# Nanobody variants against a bacterial integron gene cassette protein

Target, an integron gene cassette protein: MTRPISSIEATVLENAVRIGAVGNLSPETVASIRQLSVTATCKCGCATVWFGPKGDAAKGSIAAEACGTWNGVTIDIIVWCTDGQIVGLEVVGAGKVGLPDPTSVRSMEQWFQAP

Starting nanobody, numbered sequentially like the target: QVQLVESGGGLVQAGGSLRLSCAASGRTDDAIVDGWFRQAPGKEREIVGAISWRSGVAYYADSVRGRVTISRDYAQNTVYLQMNSLKPEDTAVYYCAADGFYIGPGGNPGVYPLYWGQGTQVTVSS

A model of the two together, with the target as the first chain:
Amino acid sequence: MTRPISSIEATVLENAVRIGAVGNLSPETVASIRQLSVTATCKCGCATVWFGPKGDAAKGSIAAEACGTWNGVTIDIIVWCTDGQIVGLEVVGAGKVGLPDPTSVRSMEQWFQAP
Amino acid sequence: QVQLVESGGGLVQAGGSLRLSCAASGRTDDAIVDGWFRQAPGKEREIVGAISWRSGVAYYADSVRGRVTISRDYAQNTVYLQMNSLKPEDTAVYYCAADGFYIGPGGNPGVYPLYWGQGTQVTVSS
């Protein structure tokens, strides 16, 4: 089953793209984030979500990478794209992690420089 | 499970260059950040820089910015530290480390790297 991207998911995704751009996404693609549909979720129960018909098989390249905080734990936030389209919002951390606080999204460089 | 082996250390004259390698084995898909650290005699271990394993984007401590480059070969499971314009104060044991998490803004709890190599000595003579 598909569902619309949630407001919180969209905000995390928008902040990660703005703060941690690694590749180039068109302004049109960024403006369309809130219109994405979630088509797959992670079976592990983490907050990773995929957009488009192939789920995680649609991975191409990383468009953005940032850090965020979930329950006091720093997590990695990865935005995947294929053919210029956002196909995934992946969260990675120690164990099963949730969706980070959108206001906690920060550049990987900022987090490194503050040991 | 993860094992890290540094190589490439040695004696070099000031102004010279060295390239350190860190070969990893047993790495899993949950790797996030690898890093290079160093410890000079009588000093605490300090970070030199880090690289996101997933994206390959590297970050550097201010003390070495502009003089070092961290890169990774994803297929070979290897991280490199290229050091140029070496100074006597760069003399230290250099360690690679894997699967680390950062301390967040504001000094909230961080995660030290889970795995460390045994270190390789770099000595810069004047």
């Amino acid at each position: 089953m598909t569902r619309p991207i949630s407001s919180i998911e969209a905000t995390v995704l928008e902040n990660a793209v703005r703060i941690g751009a690694v590749g180039n996404l068109s302004p049109e693609t960024v403006a369309s984030i809130r219109q994405l549909s979630v088509t797959a979720t992670c079976k592990c129960g983490c907050a990773t979500v995929w957009f488009g018909p192939k789920g995680d098989a649609a991975k191409g390249s990383i468009a953005a990478e940032a850090c965020g905080t979930w329950n006091g734990v720093t997590i990695d936030i990865i935005v995947w794209c294929t053919d210029g389209q956002i196909v995934g919002l992946e969260v990675v951390g120690a164990g099963k992690v949730g969706l980070p606080d959108p206001t906690s999204v920060r550049s990987m460089e900022q987090w490194f420089q503050a040991p | 499970q993860v094992q890290l082996v540094e190589s490439g250390g040695g004696l070099v004259q000031a102004g010279g260059s060295l390239r350190l390698s860190c070969a990893a084995s047993g790495r899993t898909d949950d790797a996030i950040v690898d890093g290079w650290f160093r410890q000079a005699p009588g000093k605490e271990r300090e970070i030199v820089g880090a690289i996101s394993w997933r994206s390959g984007v590297a970050y550097y401590a201010d003390s070495v910015r502009g003089r070092v480059t961290i890169s990774r070969d994803y297929a070979q499971n290897t991280v490199y530290l290229q050091m140029n314009s070496l100074k006597p104060e760069d003399t230290a044991v250099y360690y690679c480390a894997a699967d680390g998490f950062y301390i967040g803004p504001g000094g909230n709890p961080g995660v030290y790297p889970l795995y460390w190599g045994q270190g390789t000595q770099v000595t810069v003579s004047s």

All structures and binding effects here are model predictions, and experiments might show something different.

1. What do V57S, Y59N and F101I do to the starting nanobody, the first template? They are expected to hurt badly, and the variant cannot be placed reliably. In the template, CDR2's Val57 touches target Val22, Tyr59 lies against the helix at Met108, Glu109 and Phe112, and CDR3's Phe101 meets Gly93 and Ala94. Smaller side chains probably cover these patches poorly.

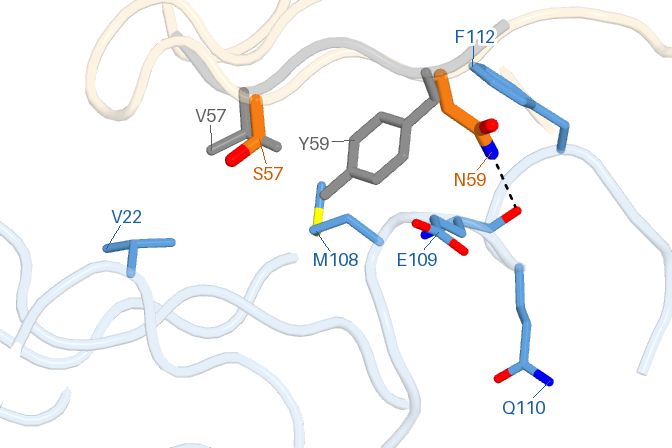
Y59N and V57S near target Val22, Met108, Glu109 and Phe112, with old side chains gray, new ones orange and target residues blue. Throughout, dashed lines are the polar contacts of just the one model drawn; the discussion ignores those that don't recur across predictions.

2. How does a variant with I32V, A50Q, S52E and R54S fare? It ranks far lower, with no dependable pose. The template's Ile32 touches target Asp76 and Val92, Ala50 meets Phe112, Ser52 hydrogen-bonds to Glu65, and Arg54 forms a salt bridge with Glu90. Removing a positive charge and adding a negative one may suit this acidic surface poorly.

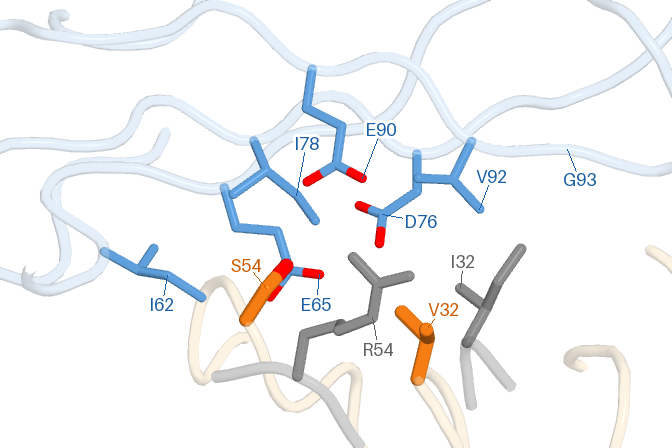
R54S and I32V, overlaid on the template's pose, near target Glu65, Asp76, Glu90 and Val92.

3. What about S52T, D99F and F101L? Together they are predicted to improve binding, and become part of the template. The nanobody shifts: Thr52 trades serine's hydrogen bond to target Glu65 for contact with Met108, while Leu101 leaves Gly93 and Ala94 for Cys67, Thr74, Met108 and Trp111. Position 99 makes no lasting contact before or after. Binder Arg54 switches its salt bridge from Glu90 to Asp76, though framework Arg65 loses its bridge to Glu109. Greater hydrophobic burial could explain the gain.

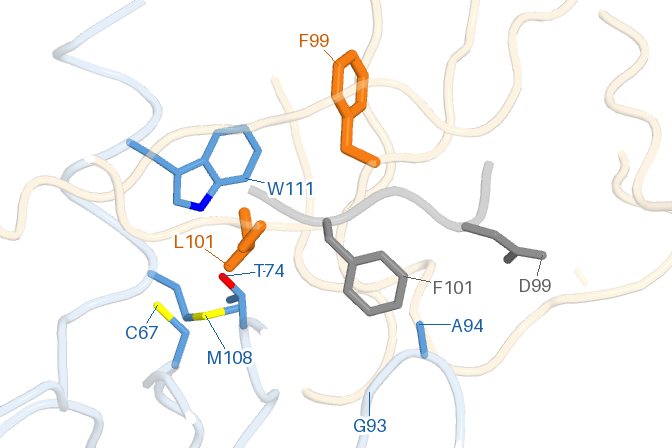
F101L and D99F with target Cys67, Thr74, Gly93, Ala94, Met108 and Trp111.

4. Where do A50P, I51V, Y102L and I103L leave the design? It ranks much lower, its placement uncertain. In the template, Ala50 touches target Phe112, Ile51 has no persistent contact, Tyr102 grazes Thr74, and Ile103 rests on Thr69 with a backbone hydrogen bond to Thr74. Proline might distort the CDR2 strand, but no edit is tested alone.

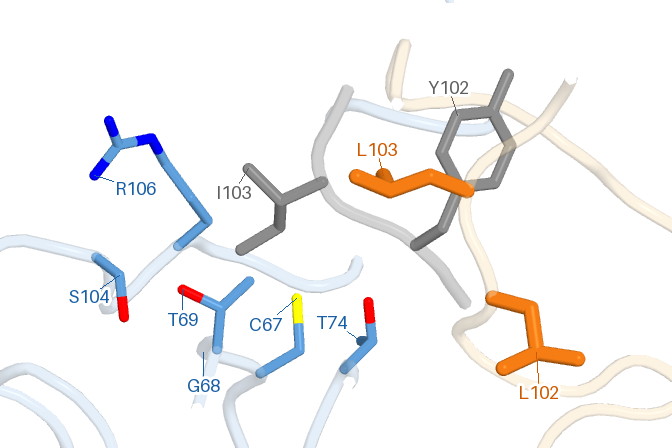
I103L and Y102L, overlaid on the template's pose, near target Cys67, Thr69 and Thr74.

5. What follows from S55D, Y59F, Y102F and I103T? The set is expected to hurt greatly, and no clear pose emerges. The template's Ser55 touches target Val22 and hydrogen-bonds to Glu65, which would probably repel an aspartate. Both binder tyrosines also lose their hydroxyls, and position 103 becomes more polar.

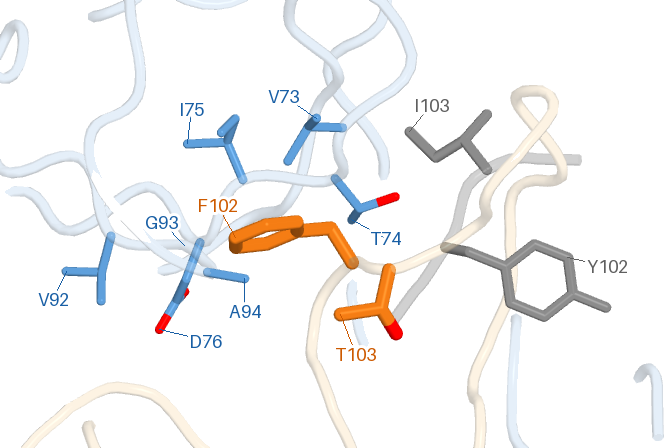
I103T and Y102F, overlaid on the template's pose, near target Thr74, Asp76 and Val92.

6. How do I32L, V33T, L101F and G107N compare with the template? This variant ranks lower and lacks a trustworthy pose. The template's Ile32 touches target Asp76, Val33 sits against Trp111 and Phe112, Leu101 lies between strand and helix, and Gly107 has no stable contact. Threonine's hydroxyl may be unwelcome beside the two aromatic rings.

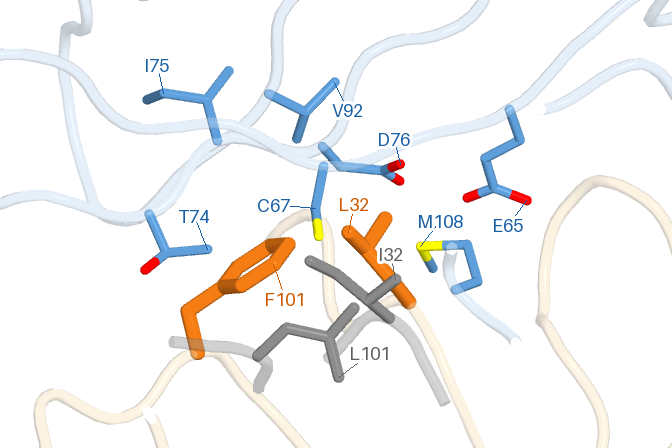
L101F and I32L, overlaid on the template's pose, near target Cys67, Thr74, Asp76 and Met108.

7. Suppose the edits are V33I, S55D and Y59H? They are predicted to impair binding severely, leaving the pose unresolved. Val33 grows beside target Trp111, and histidine replaces the tyrosine covering Glu109 and Phe112. As in variant 5, aspartate displaces the serine bonded to target Glu65, so charge repulsion is again a suspect.

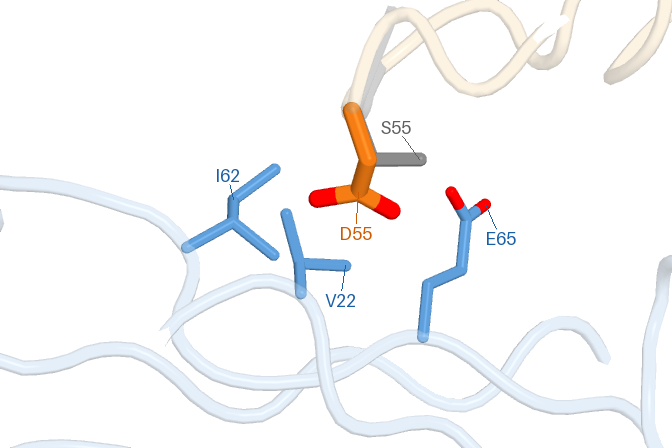
S55D, overlaid on the template's pose, near target Val22, Ile62 and Glu65.

8. What is the effect of D29S, S55V and G110N? The variant ranks far lower and has no convincing placement. The template's Asp29 touches target Val92, and Gly110 only brushes Trp111. Valine at 55 is uncharged but lacks serine's hydroxyl, which suggests that hydrogen bonding to target Glu65 matters too.

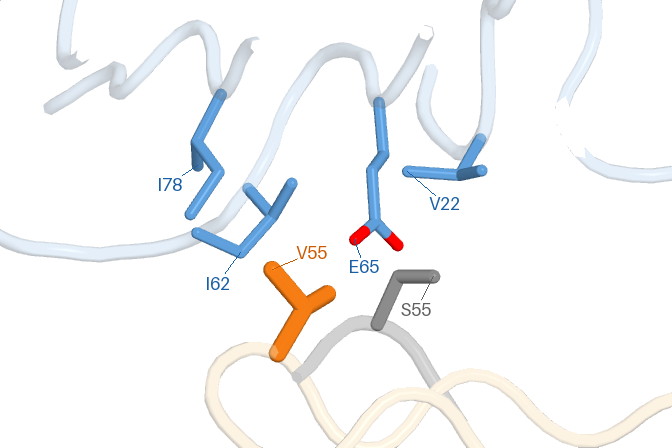
S55V with target Val22, Ile62, Glu65 and Ile78.

9. What happens with I32R, V33I, L101F and G110D? They are expected to help greatly, and this variant becomes the template. Where isoleucine merely touched target Asp76, Arg32 forms a salt bridge and also reaches Met108. Ile33 keeps Trp111 and exchanges Phe112 for Met108. Phe101 keeps Cys67 and Met108, swapping Thr74 and Trp111 for Ser107, while Asp110, like glycine, only skims Trp111. Binder Arg54 adds a salt bridge to Glu65. Charge pairing is a plausible cause, although no edit is isolated. V33I and L101F both appear in earlier, lower-ranked variants, so their context seems to matter.

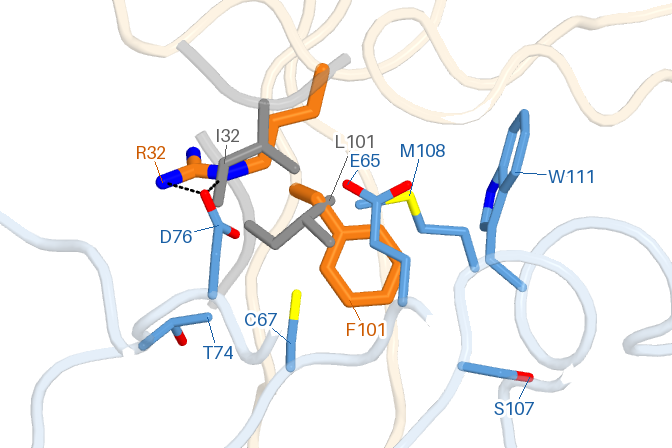
L101F and I32R with target Glu65, Cys67, Asp76, Ser107, Met108 and Trp111.

10. How does the template respond to R54P, F101L and I103D? Predicted binding is sharply impaired, with no credible pose. Proline cannot reproduce Arg54's salt bridges to target Glu65 and Asp76, and aspartate puts a charge where Ile103 nestles among Cys67, Gly68, Thr69, Thr74 and Arg106. Leu101, tolerated in variant 3, is a less obvious suspect.

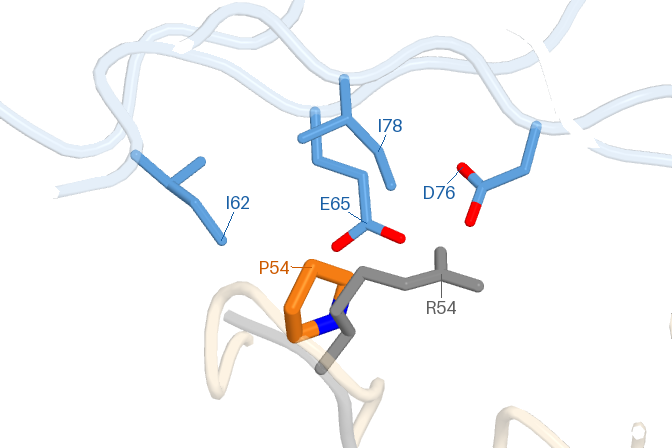
R54P with target Ile62, Glu65, Asp76 and Ile78.

11. What do I103A, G107P and V111E bring? They are expected to hurt considerably. The pose moves, and Ala103 touches only target Trp111, giving up isoleucine's contacts along the strand. Pro107 meets Trp111 and Phe112 but lacks glycine's backbone hydrogen bond to Arg106. Binder Glu111 loses valine's contact with target Trp111, and Arg54 loses both salt bridges. Alanine may be too small to anchor CDR3.

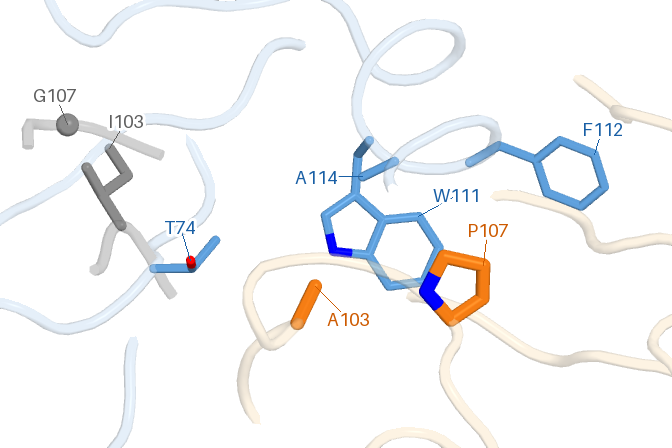
I103A and G107P near target Thr74, Trp111 and Phe112, with the template overlaid on the variant's pose.

12. And I103W, G107L and V111I? This combination ranks much lower. In a shifted pose, Trp103 touches target Cys67, Thr74, Asp76, Met108 and Trp111 but loses the backbone hydrogen bond to Thr74. Leu107 bonds to the backbone of target Trp111 instead of to Arg106. Binder Ile111 makes no lasting contact, and Ile33 leaves Met108. Extra bulk seems to displace the nanobody, despite the new contacts.

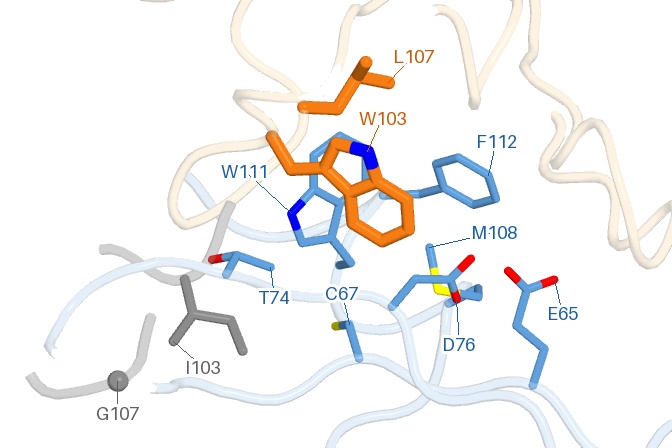
I103W and G107L near target Cys67, Thr74, Met108 and Trp111, with the template overlaid on the variant's pose.

13. What comes of A50I, V57W, P109M and V111K? A large impairment of binding is predicted, and the pose changes. Ile50 still meets target Phe112, but Trp57 lies on Met108 and Glu109 rather than Val22. Met109 keeps only Trp111 from proline's contacts with Arg106, Gln110 and Trp111, and binder Lys111 comes away from the target. These longer side chains may fit poorly around the helix.

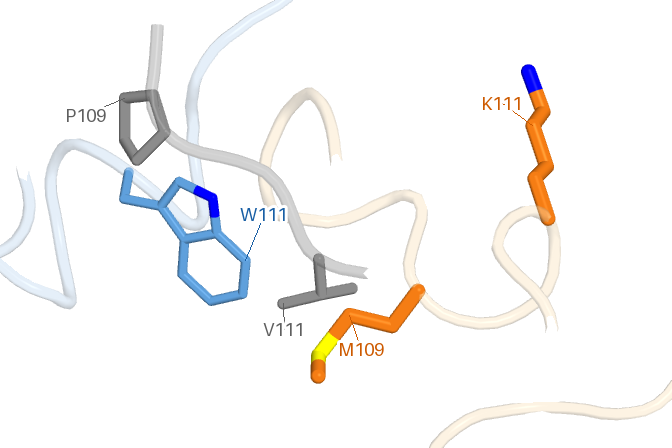
P109M and V111K near target Trp111, with the template overlaid on the variant's pose.

14. Where does a variant with R32E, Y59T, I103L and P109S rank? It ranks far lower. Glu32 gives up arginine's salt bridge to target Asp76, probably through repulsion, and touches Val92 instead. Thr59 retains Glu109 and Phe112, but in the altered pose Leu103 and Ser109 have no lasting contacts, and Arg54's bridges break. Even the conservative change to leucine may upset CDR3's fit.

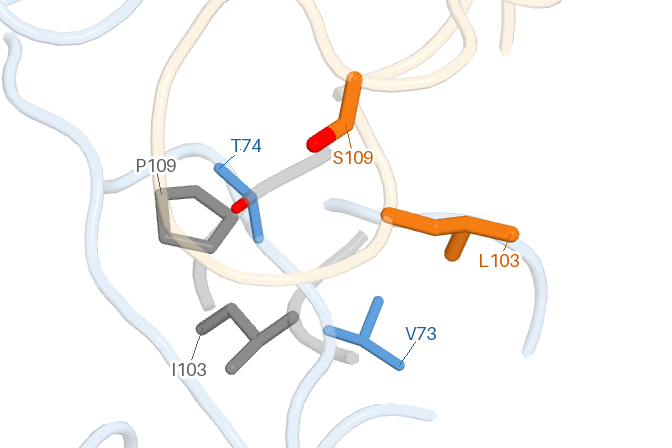
I103L and P109S near target Val73 and Thr74, with the template overlaid on the variant's pose.

15. What do S55G, Y59F, P109Y and V111W do? They are expected to hurt substantially, and the variant cannot be positioned with certainty. Glycine removes Ser55's hydroxyl beside target Glu65, and Tyr59 loses its own beside Glu109. Large rings replace binder Pro109 and Val111, possibly crowding target Trp111.

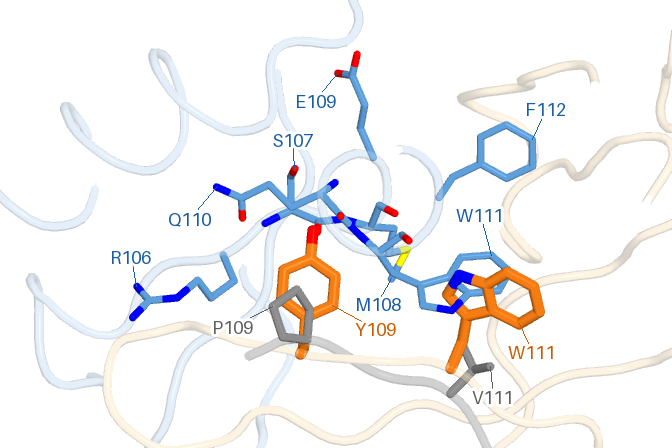
P109Y and V111W, overlaid on the template's pose, near target Arg106, Gln110 and Trp111.

Variant 9 is the best overall, ranking far above the start with a confidently predicted interface. It carries I32R, V33I, S52T, D99F and G110D, with Phe101 restored.

Its sequence: QVQLVESGGGLVQAGGSLRLSCAASGRTDDARIDGWFRQAPGKEREIVGAITWRSGVAYYADSVRGRVTISRDYAQNTVYLQMNSLKPEDTAVYYCAAFGFYIGPGGNPDVYPLYWGQGTQVTVSS

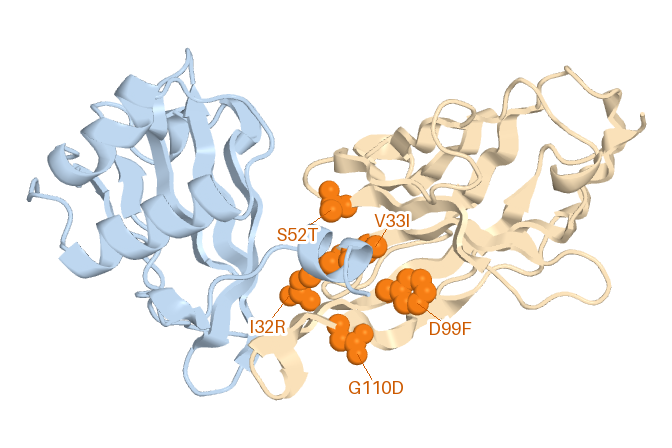
The final complex, with the target pale blue, the nanobody pale orange and side chains that differ from the start as orange spheres.

The predictions favor a binder that matches the target's acidic strand residues, Glu65 and Asp76, with arginines at 32 and 54 and a small hydroxyl side chain at 55. Against the helix bearing Met108, Trp111 and Phe112, they favor largely hydrophobic cover from binder Ile33, Ile47, Ala50, Thr52, Tyr59, Phe101, Pro109 and Val111. Binder Val57 covers target Val22, while Ile103 and Gly107 hold CDR3 through backbone hydrogen bonds to Thr74 and Arg106.

They disfavor acidic residues at binder positions 32, 52 and 55, losing Arg54, replacing Ile103, and bulky or charged side chains at 107, 109 and 111. Because every variant combines several edits, these preferences for individual positions remain inferences.